# A minibinder against elicitor-responsive protein 3-like from Typha

The target was elicitor-responsive protein 3-like from Typha, possibly a single domain of it.

Target sequence: MFPVNYGIQNQTLEVRVLGCNMLRNTEYFTTQDPYVILEYGGTKYRTRTCTDGGRNPSFNDRFLIRLIEGLLEMNIYVWNSNTFMSDTFIGSGRVQLQTVIDVGYSGDPCMLQTTSERYAGQVNLIMHYSGANVSVSLLPTLFMGYISFLKPFN

Starting binder: MPETKVRISKDELFRIIERLAEEGDRETVIASAVIAMVEAVPSSSNPENAKNSFKWEFYERFGIDDAEFDRLYAAGEAELAQ

The two are predicted to dock like this:
């Protein structure tokens, strides 16, 4: 039997996609309409399209993602939505989940690149995770509650 | 009580805090919990993220907004400085 960390399997990661900054501009005469796709474990999550969002769109879209043991990366893709032609790729990046899993919060932006690995802007995310472990010195009142939690039948 | 740290998930810790707040004086339980967190934050691998992590839990479980949490946190810092 392997010592497997069961701490994250099927637990919920909250991801709020705030917006983007300095996105690569894909339209010459009009303002682009960006949206963000998060991809984790074969599942995709899409923000609203920020119509006329340009290079610095705002979304504030919230996603609840079920974590998979051993999968500590999430992919991000940013597209420009078009009405009469195929959507245009703006950039992609990867988010490392180790920080939010370790401490329960991350506010780090995700840097984006084109397929030629040129800078394409960034996505601003906030992530929360209640399953993160903490090491606390419990005051007497809280310590007694902790002991009761460990021994429910006495 | 000895100076012993416990390692516990935030979810388990906040379930304990919720139960104590229901059974006792809610304000006193929350203040005690915040003091424990004031002690824990500096030793985290990322103290700012650790503090924000706790802020989120207090908001979600007790409806304590950021301004109220910051006041409680500052009071806890002052208490521990004595």

Every structure and outcome described here was a computed prediction, not an experimental measurement.

## The binder's strand and its flanks

The first candidate carried Met1Trp/Lys5Trp/Ile8Pro. In the binder, Met1 had touched the target's Phe143, Lys5 had rested on its Val136 and Ser137, and Ile8 had joined backbones with its Val134 while contacting Tyr146. Under these edits, predicted binding was far worse than for the starting design, which remained the running best. No reliable complex emerged. Proline lacks the amide hydrogen used in strand pairing, making it a plausible cause, but the tryptophans could also have contributed.

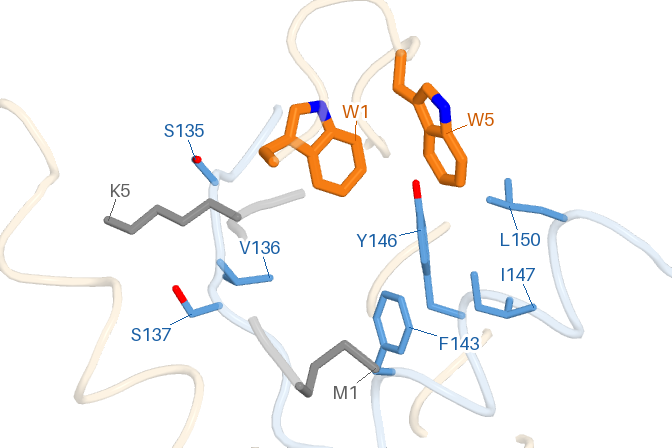
Lys5Trp and Met1Trp overlaid on the earlier pose near the target's Val136, Ser137 and Phe143, with old side chains gray, new ones orange and target residues blue. Throughout, dashed lines are the polar contacts of just the one model drawn; the description keeps to bonds found in a majority of the models.

Thr4Pro replaced a strand residue that had only grazed the target's Val136, Ser137 and Leu138. Swapping it in left an about equally good predicted binder, and it was not kept. Pro4 met the target's Phe143 while the binder's Met1 lost that contact, suggesting an even exchange.

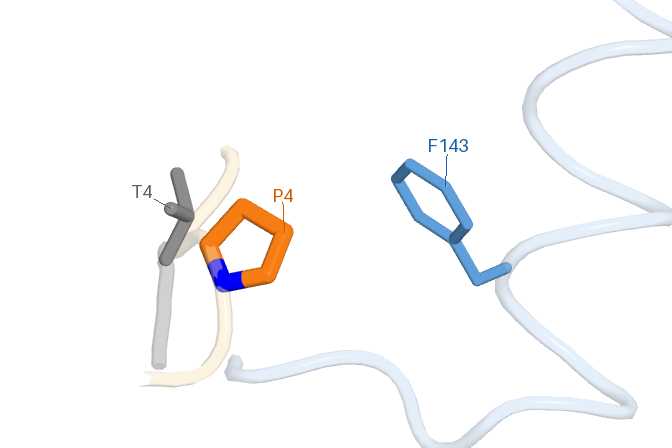
Thr4Pro beside the target's Phe143.

Asp11Tyr/Val29Tyr/Ser53Leu altered all three binder helices. Asp11 had lain against the target's Ser130, backbone bonded to backbone, and Val29 had brushed its Leu142. Ser53 had hydrogen-bonded to the backbone of the target's Val103 and sat against Gly104. The combination appeared to impair predicted binding severely and was dropped. The binder found no dependable placement; any of the bulkier side chains might have crowded the interface.

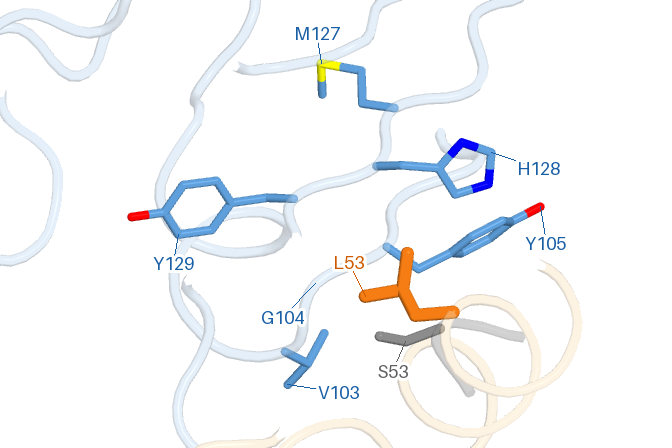
Ser53Leu overlaid on the earlier pose near the target's Val103, Gly104 and Tyr105.

## Where the binder's helices met the target

Leu20Arg changed a first-helix residue that had leaned on the target's Leu142 and Gly145. When it was introduced into the running best, predicted binding held steady, so leucine stayed. Arg20 hydrogen-bonded to the backbone of the target's Leu142 and Met144, and the binder's Glu39 gained a bond to Ser137. However, the binder's Val6 and Ile8 left the target's Tyr146, and Met1 left Phe143. Polar gains probably offset lost nonpolar packing.

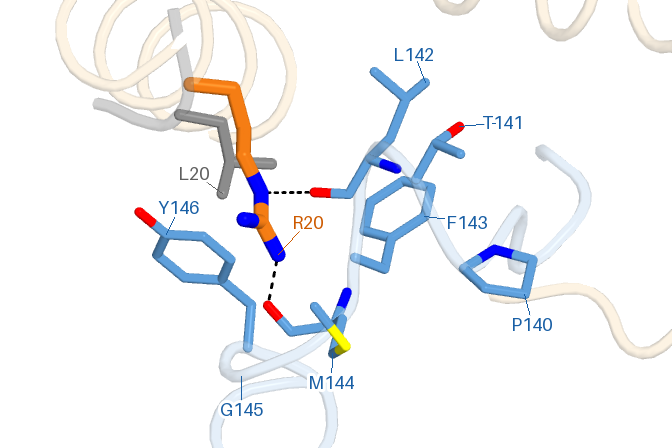
Leu20Arg with the target's Leu142, Met144, Gly145 and Tyr146.

Ser53Leu was next tried alone, removing the hydroxyl that lay by the target's Val103 and Gly104. The predicted verdict was severe impairment, and the edit was rejected. With no credible complex formed, this edit was enough to account for the earlier triple's result. A small hydrogen-bond donor probably suited this close approach to the target's backbone, whereas leucine added bulk and could not bond.

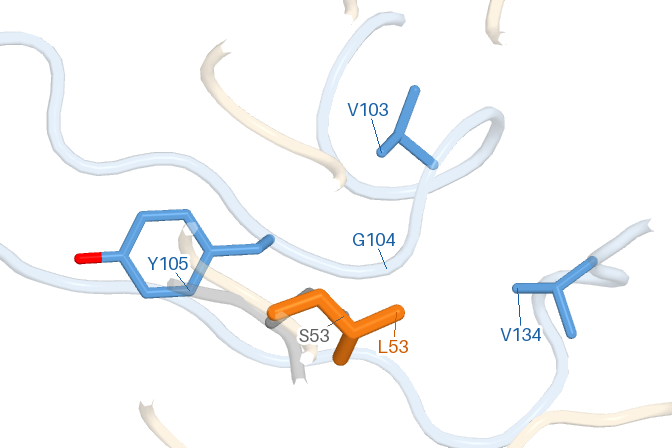
Ser53Leu near the target's Val103, Gly104 and Tyr105.

Ala33Lys lengthened a second-helix residue that had scarcely reached the target's Leu142. Under this edit, modelled binding was much worse, and alanine was retained. No convincing arrangement of the chains was found. So slight an original contact explained little, though a long, charged side chain may have fitted poorly beside the target's leucine.

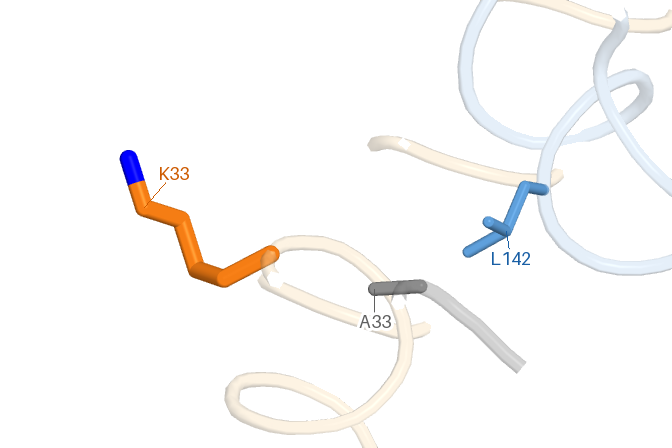
Ala33Lys overlaid on the earlier pose beside the target's Leu142.

## The strand pairing and neighboring loops

Ile8Asn put a polar group on the residue that had paired with the target's Val134 and touched its Tyr146. The swap left a weaker predicted binder and was discarded. The binder shifted, and Asn8 only skimmed the target's Ala132 to Val134. The binder's Leu13 gained contact with Val134, but Lys5, Val6 and Arg7 each lost a contact. Isoleucine's nonpolar, strand-favoring side chain had probably steadied the whole pairing.

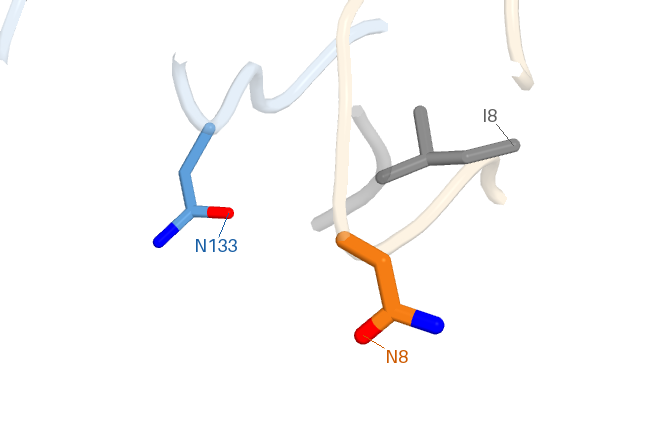
Ile8Asn near the target's Asn133, with the old binder overlaid on the new pose.

Lys5Arg/Ile16Leu/Glu57Gln made three conservative changes. Lys5 had contacted the target's Val136 and Ser137, Ile16 its Gly145, Tyr146 and Phe149, and Glu57 had hydrogen-bonded to its Ser130. The set appeared to have little effect on predicted binding and was not adopted. Arg5 bonded to Ser137, Leu16 lost Phe149, and Gln57 kept the Ser130 bond, which apparently needed no charge. The binder's Lys10 also traded the target's Tyr129 and Ser130 for Val103.

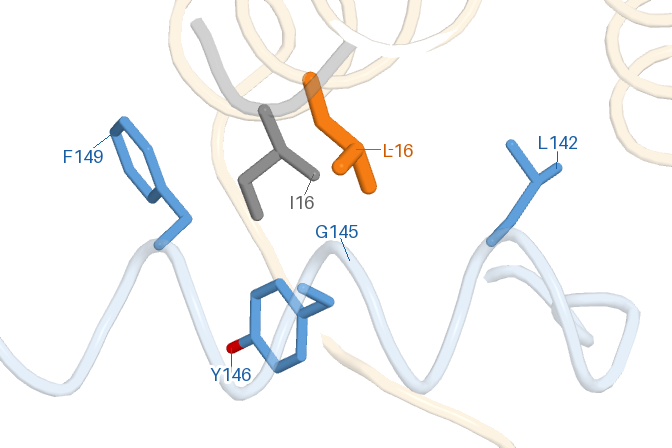
Ile16Leu with the target's Leu142, Gly145, Tyr146 and Phe149.

Trp56Tyr exchanged the third-helix ring that had rested on the target's His128. When it entered the running best, computed binding stayed about level, and tryptophan remained. Tyr56 still met His128 and added a hydrogen bond to the target's Glu14, while the binder's Ala40 lost Val136. Either aromatic ring seemed adequate here.

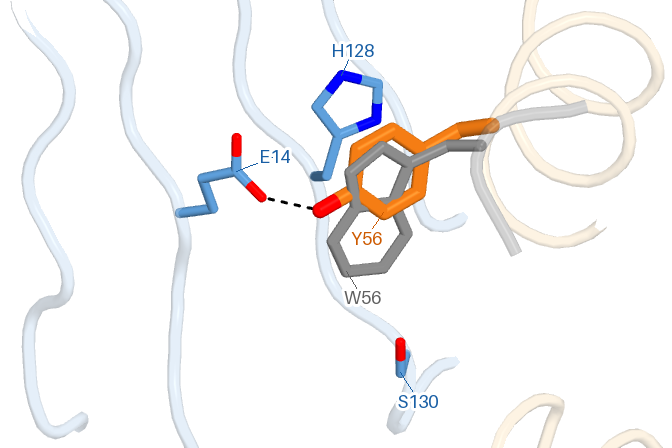
Trp56Tyr with the target's Glu14, His128 and Ser130.

Thr4Tyr/Ser45Phe/Asn49Phe added three rings. Thr4 had lightly touched the target's Val136 to Leu138, Ser45 had grazed its Val103, and Asn49 had lain on its Tyr105 and bonded to that residue's backbone. The predicted verdict was a large impairment, and none was kept. Yet Tyr4 paired with the target's Leu138 and reached Pro140 and Phe143, Phe45 met Tyr105 and Ser106, and Phe49 met Leu18 and Ile126. These gains apparently could not repay the lost Asn49 bond and contacts lost by the binder's Met1, Lys5 and Ile35, although no single edit could be blamed.

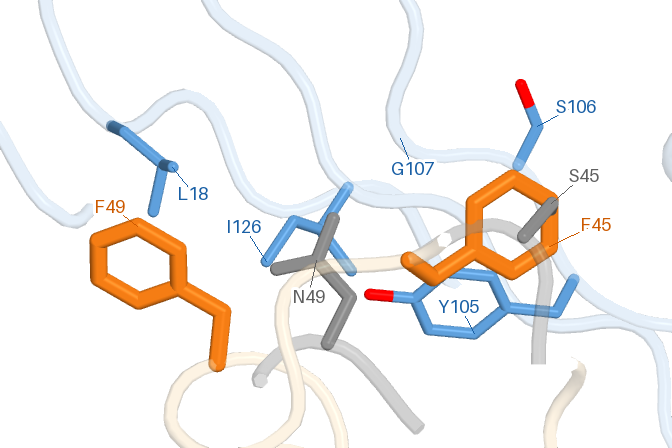
Asn49Phe and Ser45Phe near the target's Leu18, Tyr105, Ser106 and Ile126, with the old binder overlaid on the new pose.

## Around the target's Leu142

Ser32Glu extended a second-helix residue that had touched only the target's Leu142. Under this edit, predicted binding was better, and the candidate became the running best. Glu32 lay against the target's Leu139, Thr141 and Leu142, hydrogen-bonding to the backbone of the latter two and to the threonine side chain. The binder's Met1 lost Phe143. Backbone amides at the start of a helix lack partners, so the carboxylate probably capped this target helix.

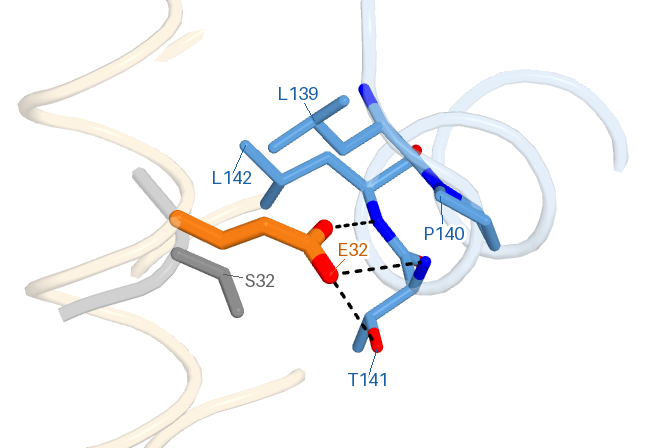
Ser32Glu with the target's Leu139, Pro140, Thr141 and Leu142.

Val6Thr/Glu32Lys/Ser53Tyr reversed that new charge and changed two other sites. Val6 had paired with the target's Val136 and contacted Leu138 and Tyr146, Glu32 had bonded to its Thr141 and Leu142, and Ser53 to its Val103. Swapping these in left a much weaker predicted binder, so they were dropped. No trustworthy complex resulted. Lysine could not accept glutamate's hydrogen bonds, tyrosine was bulky and threonine added polarity, but their effects were not separated.

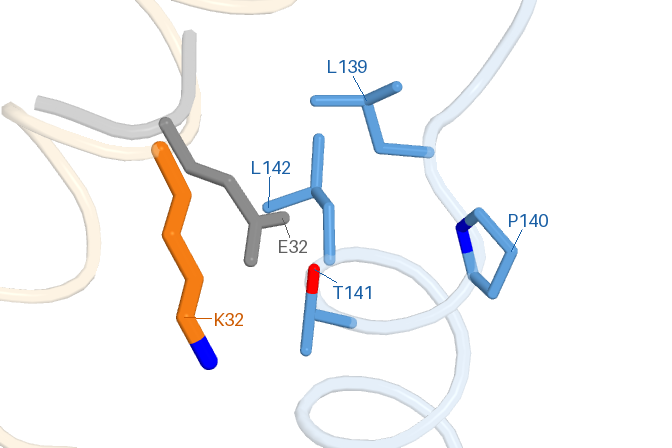
Glu32Lys beside the target's Leu139, Thr141 and Leu142.

## The binder's first helix and the turn into it

Leu13Val shortened a residue that had packed against the target's Val136. It appeared to impair modelled binding greatly and was rejected. Val13 hardly reached the target's Val134, the binder's Val6 lost Leu138, and Glu32 lost part of its hold on Thr141. Leucine's length probably filled a space that kept these neighboring contacts seated.

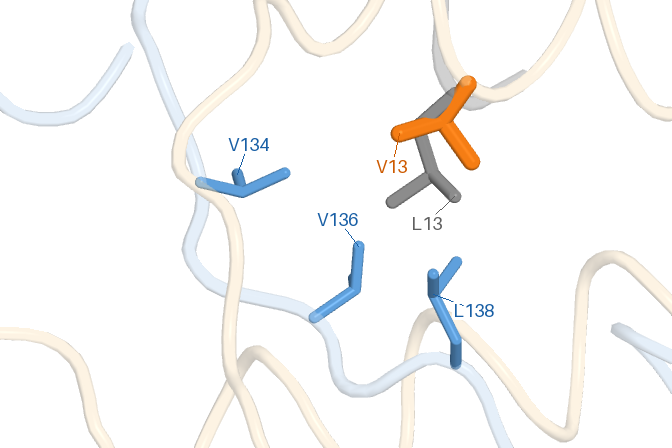
Leu13Val with the target's Val134, Val136 and Leu138.

Glu12Pro altered an early helix position that had touched the target's Phe149. When it was introduced, predicted binding declined sharply, and the running best stood. The chains had no well-defined arrangement. Proline may have distorted the start of the helix, where the binder's Lys10 and Asp11 held the target's loop around Ser130.

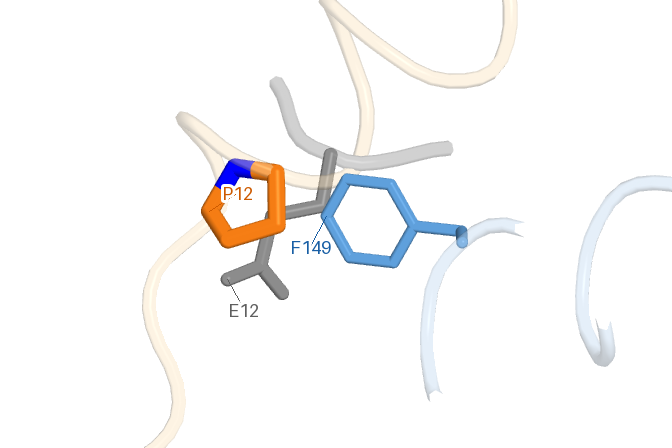
Glu12Pro overlaid on the earlier pose beside the target's Phe149.

Glu12Asp shortened the same Phe149-contacting side chain. The predicted verdict was essentially no change, and glutamate stayed. Asp12 still touched the target's Phe149, suggesting that backbone geometry mattered more here than side-chain length.

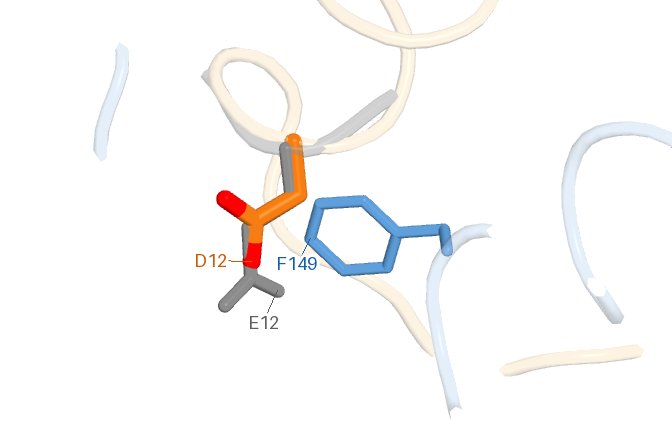
Glu12Asp beside the target's Phe149.

Ser9Tyr enlarged the last strand residue, which had touched the target's Gly131 and made a backbone hydrogen bond with Asn133. Under this edit, expected binding was worse, and it was set aside. Tyr9 rested on Asn133 but kept neither original interaction. A small residue probably fitted this turn better, and serine may also have capped the binder's first helix.

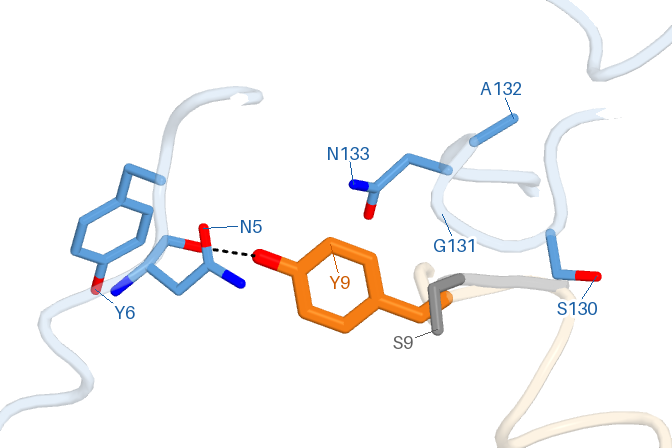
Ser9Tyr near the target's Gly131, Ala132 and Asn133.

## The binder's amino terminus and third helix

Glu3Trp/Lys5Glu/Ala50Leu changed two marginal contacts and a closer one. Glu3 had brushed the target's Ser137 and Ala50 its Val103, while Lys5 had rested on its Val136. Swapping these in left a stronger predicted binder, which became the running best. Trp3 covered the target's Ser137 and Leu139, Leu50 packed against Val103, and Glu5 only skimmed the target's strand. The binder's Arg7 gained a hydrogen bond to Ser135. Added nonpolar contact was a likely reason, although no edit was tested alone.

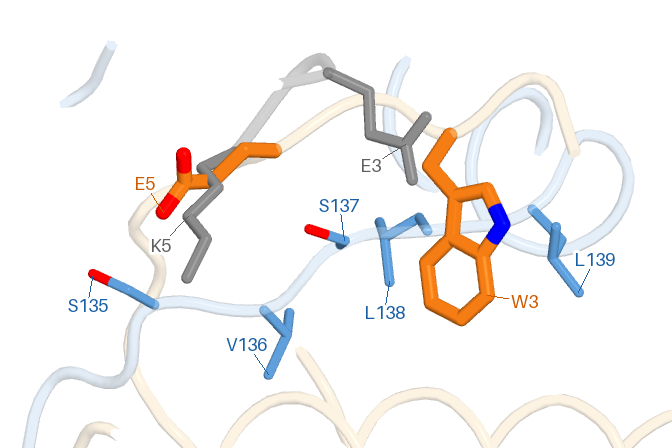
Lys5Glu and Glu3Trp along the target's Ser135 to Leu139.

Pro2Lys replaced a loop residue that had rested on the target's Pro140. It appeared to have little effect on predicted binding and was not kept. Lys2 only grazed the target's Leu138 to Pro140, so the proline contact was probably dispensable.

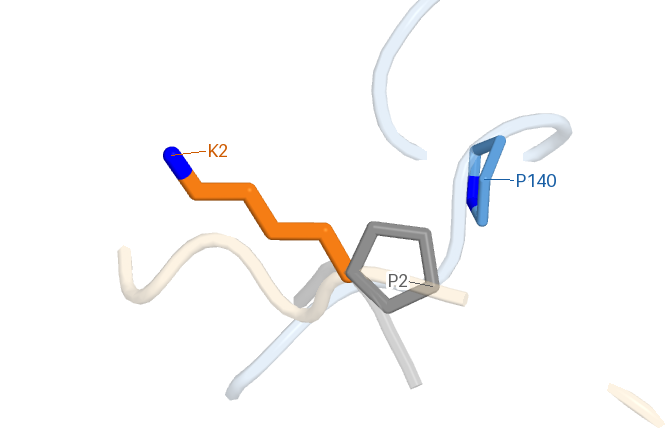
Pro2Lys beside the target's Pro140.

## The assembled interface

The best design overall carried Glu3Trp/Lys5Glu/Ser32Glu/Ala50Leu. It was predicted to bind better than the start, with a confidently modelled interface.

Final binder: MPWTEVRISKDELFRIIERLAEEGDRETVIAEAVIAMVEAVPSSSNPENLKNSFKWEFYERFGIDDAEFDRLYAAGEAELAQ

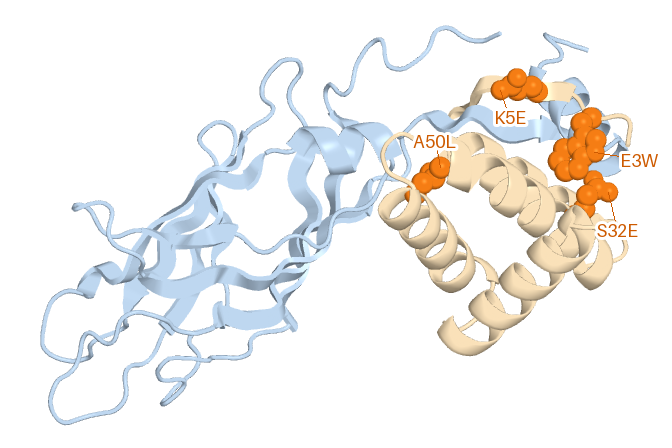
The final complex, with the target pale blue, the binder pale orange and side chains differing from the start as orange spheres.

The predictions favored a binder strand whose positions 4, 6 and 8 paired with the target's Leu138, Val136 and Val134. Nonpolar Val6, Ile8 and Ile16 met the target's Tyr146, and the binder's Leu13 supplied the reach to Val136. At either side, the models favored an acidic hydrogen-bond acceptor at binder position 32, facing the start of the target's helix at Thr141, and a small donor at 53, facing the Val103 backbone. Larger nonpolar residues at 3 and 50 were favored as part of a set that included Glu5.

Binder positions 2, 4, 12, 20 and 56 each tolerated a replacement without predicted gain. The predictions argued against bulk at 9 and 53, lysine at 33, asparagine at 8, a shorter side chain at 13 and proline at 12. They also disfavored the combination of rings at 4, 45 and 49, despite its new contacts.